The target was a LytTR family DNA-binding domain-containing protein from Ligilactobacillus animalis.

Target sequence: MISLNSQAGKVYAITEHGSYQIKKKLYEVAELLSPDFVKISRSEFVNLNYLDHLELTVQGTIALKLKNGTTTFVARRCVKNLKERLGI

Starting antibody Fv (each chain numbered sequentially; H: marks heavy, L: light, and target residues have no prefix): VH: EVKLVESGGGLVKLGGSLKLSCAASGFDFDIYAMSWVRQTPEKRLELVAAIDLILNIIYYPDTVKGLFTISRDNAKNTLYLQMSRLKSEDTALYYCTRYDFDYDDDYESWYWGQGTSVTVSS VL: DIVLTQSTSSLSASLGDRVTITCRASQDISNYLSWYQQRPDGTVKLLIYYASKLGSGVPSRFSGSGSGTDYSLTITNLEQEDIATYFCQQRTRYFQVTFGGGTKLEIK

Nothing was measured: all structures and outcomes here were computed.

Relative to the starting design, H:D30N, H:D104S and L:Y94E together greatly weakened the predicted association. H:D30 had only grazed K83, but H:D104 in CDR-H3 had hydrogen-bonded to R42 and formed a salt bridge with R77, while L:Y94 in CDR-L3 had rested against L56, Q59 and G60. The mutant could not be placed reliably, so blaming the missing charge or ring remained an inference.

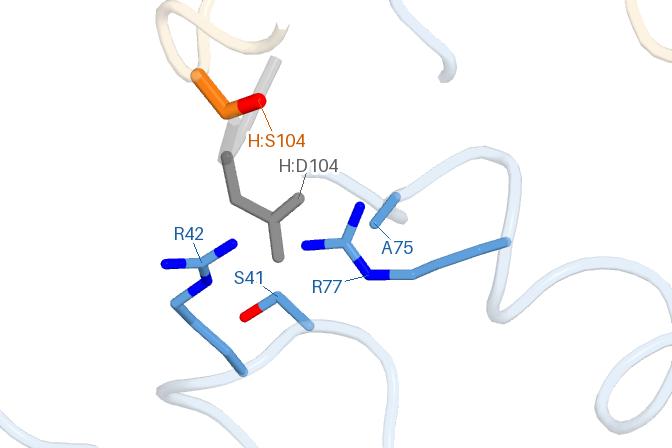
H:D104S near S41, R42, A75 and R77, with the old side chain gray, the new one orange and target residues blue. Each close-up shows one of several predicted models, with close polar atoms joined by dashes; the text goes by what most predictions agree on, which may be fewer bonds.

H:L55K with H:D105N was expected to weaken the complex severely. H:L55 in CDR-H2 had made a hydrophobic contact with L56, and H:D105 had paired with R42 and R77. No dependable pose emerged, but both replacements made the binder more positive, which may have suited this arginine-rich surface poorly.

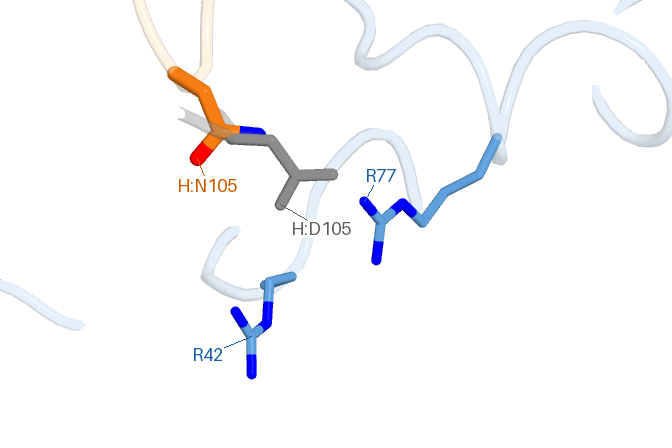
H:D105N with target residues R42 and R77.

With H:I31D, H:D52L and H:D105Q, the binder was predicted to bind much less strongly. The backbone of H:I31 in CDR-H1 had hydrogen-bonded to R76, H:D52 had formed a salt bridge with that arginine, and H:D105 with R42 and R77. The new pose was uncertain, and the removal of these acids could not be separated from the charge added at H:31.

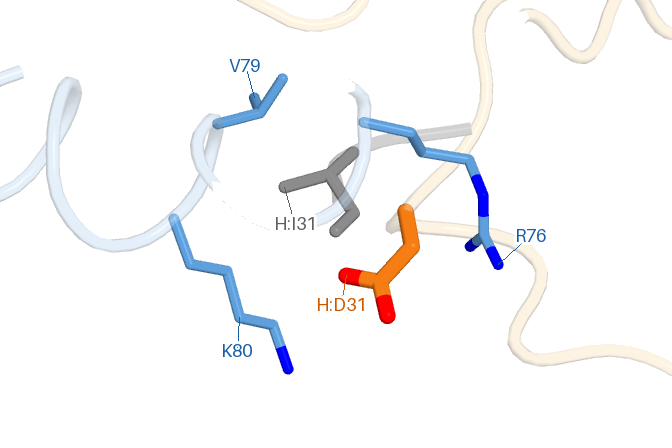
H:I31D with R76, V79 and K80.

H:D28N, H:I57M and L:Y94T gave what was likely a poorer binder than the incumbent. H:N28 skimmed K80 just as the aspartate had, but H:M57 let go of L56. L:T94 kept only G60, losing the tyrosine's contacts with L56 and Q59 and its backbone hydrogen bond to V58. Thinner coverage of this stretch plausibly explained the decline.

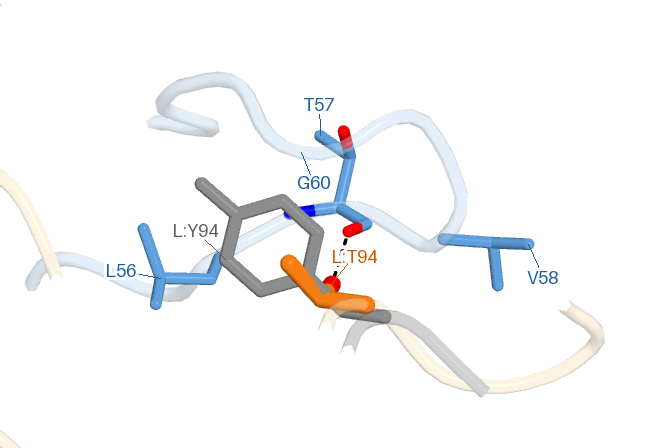
L:Y94T with L56, T57, V58 and G60.

Relative to the incumbent, H:F101Y left the predicted association essentially unaltered. Either ring lay against T61, and the added hydroxyl found no evident partner.

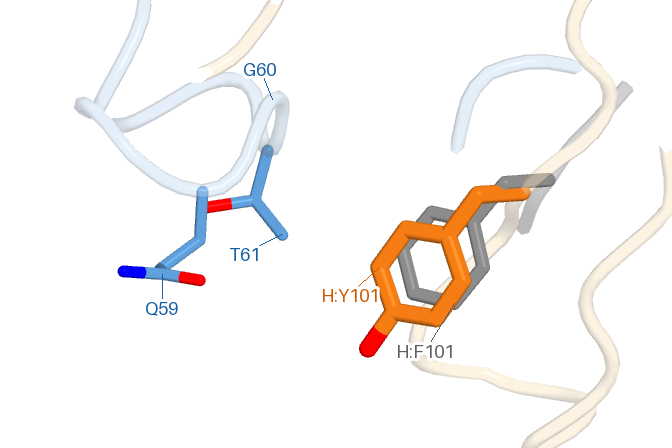
H:F101Y with Q59, G60 and T61.

H:D28Q was expected to leave the complex about as stable as before. The glutamine gave up a marginal contact with K80, while H:I54 picked up R76. In this pose, the acid at the edge of CDR-H1 seemed dispensable.

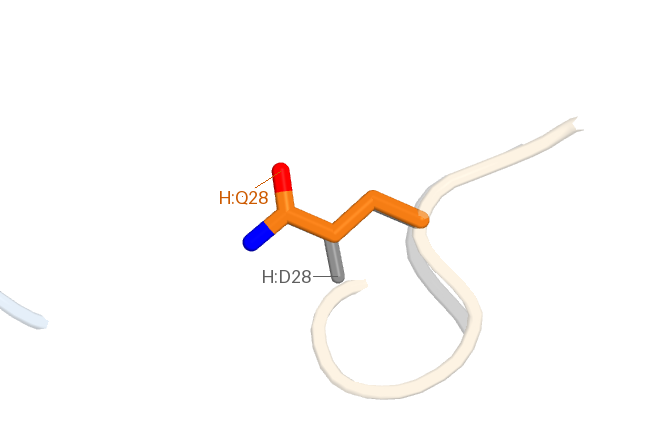
H:D28Q, with no target residue close enough to draw.

Carrying H:Y103I and L:Y32W, the binder was predicted to bind more strongly, and this mutant became the incumbent. H:I103 kept the tyrosine's hydrophobic seat on F73, V74 and A75, though it lost T61 and a hydrogen bond to the F73 backbone. In CDR-L1, the larger L:W32 reached Q59, where tyrosine had made no lasting contact. H:D102, H:D104 and H:D105 all lost their salt bridges to R77, suggesting that improved packing outweighed them, though neither replacement was tested alone.

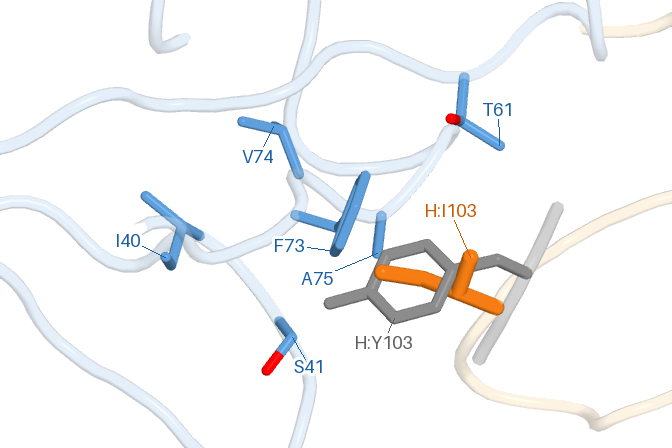
H:Y103I with S41, T61, F73, V74 and A75.

H:Y32F, H:D102G and L:Y94K produced what was likely a far poorer binder. H:F32 remained peripheral. H:D102 had packed against A75 and R76 and hydrogen-bonded to the R76 backbone; glycine did neither, and neighbouring H:I103 slipped off V74 and A75. L:K94 preserved the backbone bond to V58 but lost Q59 and brought a positive charge near R76. A loosened CDR-H3 and charge repulsion may both have contributed.

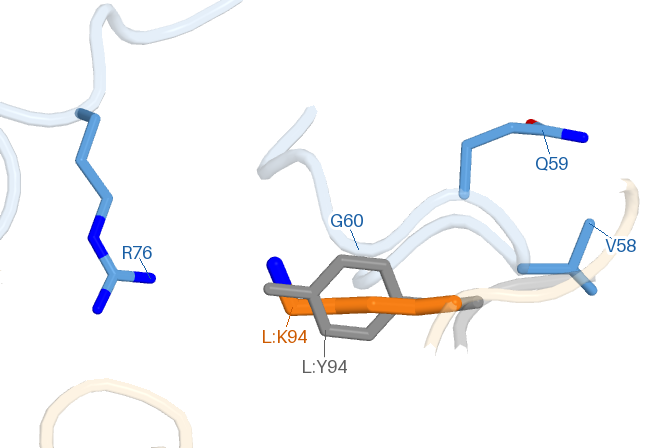
L:Y94K with V58, Q59, G60 and R76.

Relative to the incumbent, H:D52W with L:R93I sharply weakened the predicted association. H:D52 had been paired with R76, and L:R93 had leaned on V58. A bulky indole in place of the small acid may have crowded the interface, but the pose was too uncertain to tell.

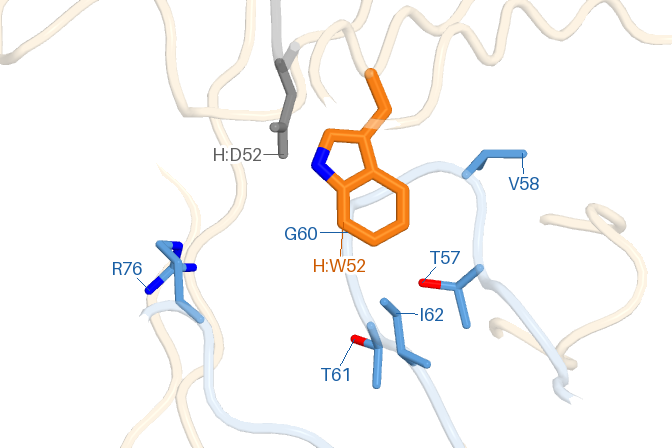
H:D52W with V58, T61, I62 and R76.

H:I54F, H:D104E and L:Y94P were expected to weaken the complex considerably. The pose shifted, and H:F54 lay on L54 and I88 instead of R76 and V79. H:E104 formed salt bridges with R42 and R77, but the H:D52–R76 pair and the contact of H:L55 with L56 disappeared. L:P94, lacking both an aromatic ring and a backbone NH, lost Q59, G60 and the hydrogen bond to V58, which may have been costly.

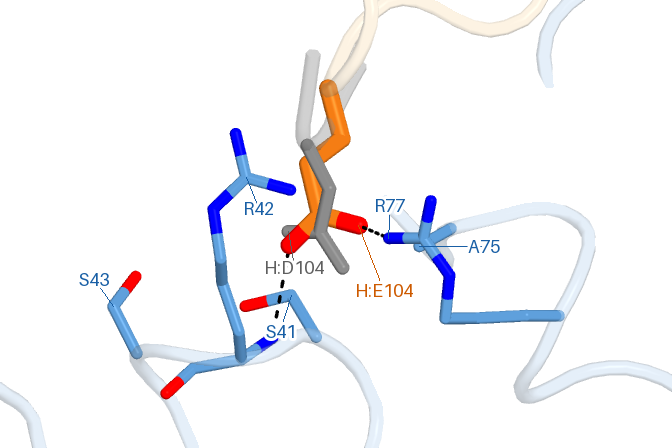
H:D104E with S41, R42, A75 and R77.

Given H:F101Y, now on the background of H:I103 and L:W32, the binder was predicted to bind about as strongly as the incumbent. Tyrosine again simply took over the phenylalanine's contact with T61.

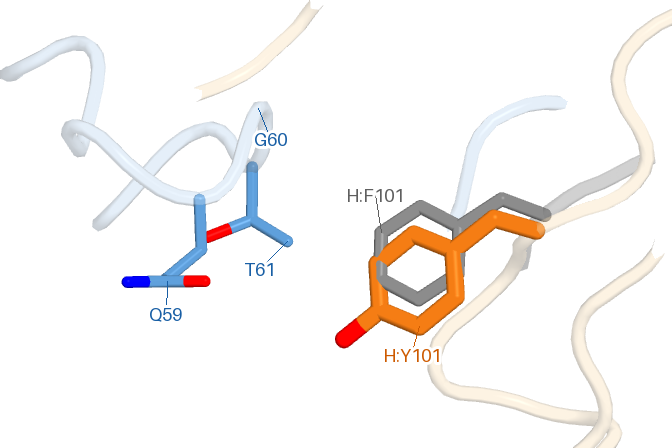
H:F101Y beside Q59, G60 and T61.

H:D104E alone was likely on par with the incumbent. The longer acid kept a hydrogen bond to the R42 backbone and added a salt bridge to its side chain, but lost S41, while H:I103 came away from V74 and A75. The gains and losses apparently cancelled.

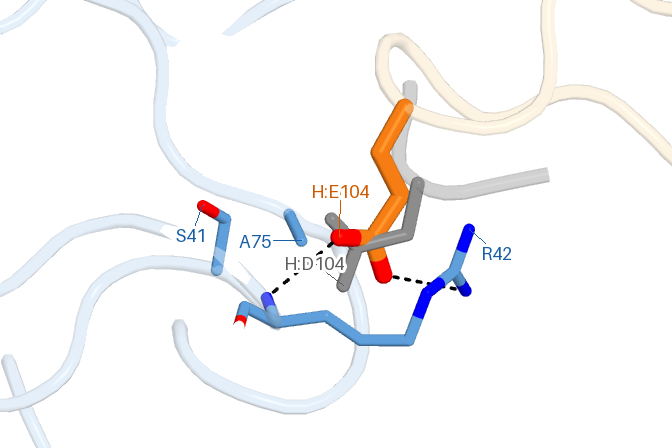
H:D104E beside S41, R42 and A75.

Relative to the incumbent, H:I58P, H:F101Y and H:D104E together strengthened the predicted association, and all were carried forward. The binder settled into a shifted pose, with H:Y101 moving from T61 to Q59 and H:E104 bridging R42 and R77. CDR-H1 engaged K80 and K83, while H:D52 lost its salt bridge to R76. H:58 in CDR-H2 had no stable target contact as either residue. Since the other replacements had been neutral singly, proline may have reshaped the loop, or the effect may have needed the combination.

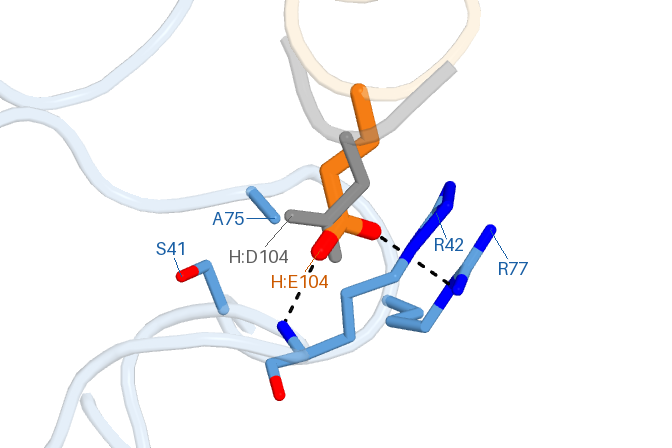
H:D104E among S41, R42, A75 and R77.

H:Y99R was expected to weaken the complex. The tyrosine, near the base of CDR-H3, had packed against Q59, whereas arginine found no consistent partner. H:Y101 regained T61, but H:D105 lost R77. The missing ring was a plausible cause, as was extra positive charge facing a basic site.

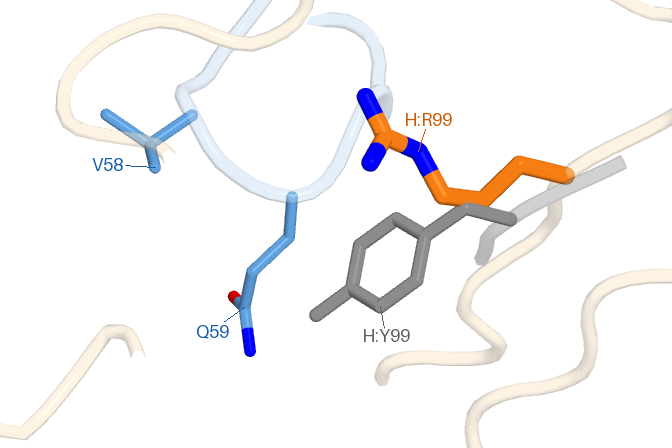
H:Y99R with V58 and Q59.

With H:W110D, the binder was predicted to bind more strongly, and the replacement was kept. Neither residue held a contact with the target, so the effect was presumably indirect, through the shape of CDR-H3 or a more negative charge. H:I103 gained V74 and H:E108 hydrogen-bonded to Q59, while H:D105 gave up its salt bridges with R42 and R77.

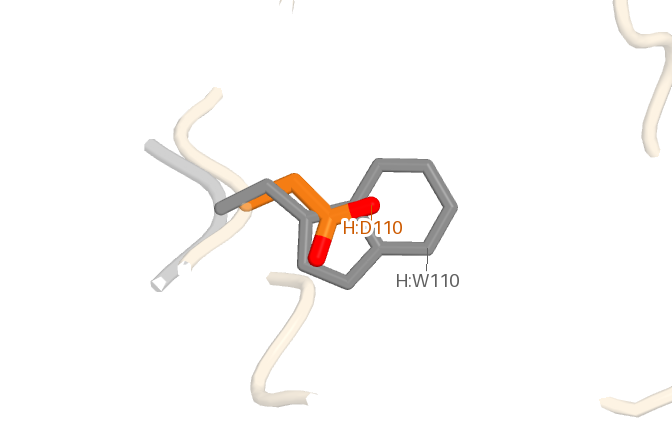
H:W110D, with no target residue within drawing range.

This mutant was the best overall, with a confidently modelled interface and far better predicted binding than the start. It carried H:I58P, H:F101Y, H:Y103I, H:D104E, H:W110D and L:Y32W.

Final design: VH: EVKLVESGGGLVKLGGSLKLSCAASGFDFDIYAMSWVRQTPEKRLELVAAIDLILNIPYYPDTVKGLFTISRDNAKNTLYLQMSRLKSEDTALYYCTRYDYDIEDDYESDYWGQGTSVTVSS VL: DIVLTQSTSSLSASLGDRVTITCRASQDISNWLSWYQQRPDGTVKLLIYYASKLGSGVPSRFSGSGSGTDYSLTITNLEQEDIATYFCQQRTRYFQVTFGGGTKLEIK

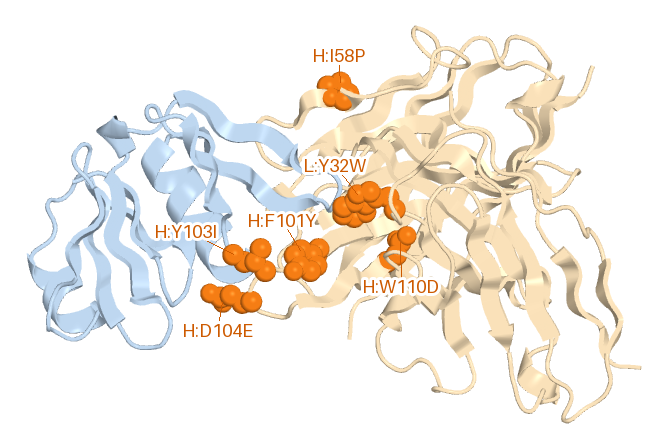
The whole final complex, with the target pale blue, the binder pale orange and side chains that differ from the start as orange spheres.

Overall, the predictions favored acids facing the target's basic residues, flanked by close packing. H:104 took aspartate or glutamate beside R42 and R77, H:D102 held the R76 backbone, and H:103 offered a hydrophobic side chain to F73, V74 and A75. Aromatic rings at H:99, H:101, L:32 and L:94 surrounded the V58–T61 turn. Aliphatic residues at H:31 and H:53–55 covered V79, L54, L56, I62 and I88. Away from direct contact, the favored design had proline at H:58 and aspartate at H:110.

The predictions disfavored arginine at H:99 and, on evidence from combined replacements only, lysine at H:55 or L:94, any loss of the L:94 ring, glycine at H:102 and large hydrophobic residues at H:52. Individual salt bridges were a poor guide, since every predicted improvement gave up some of them.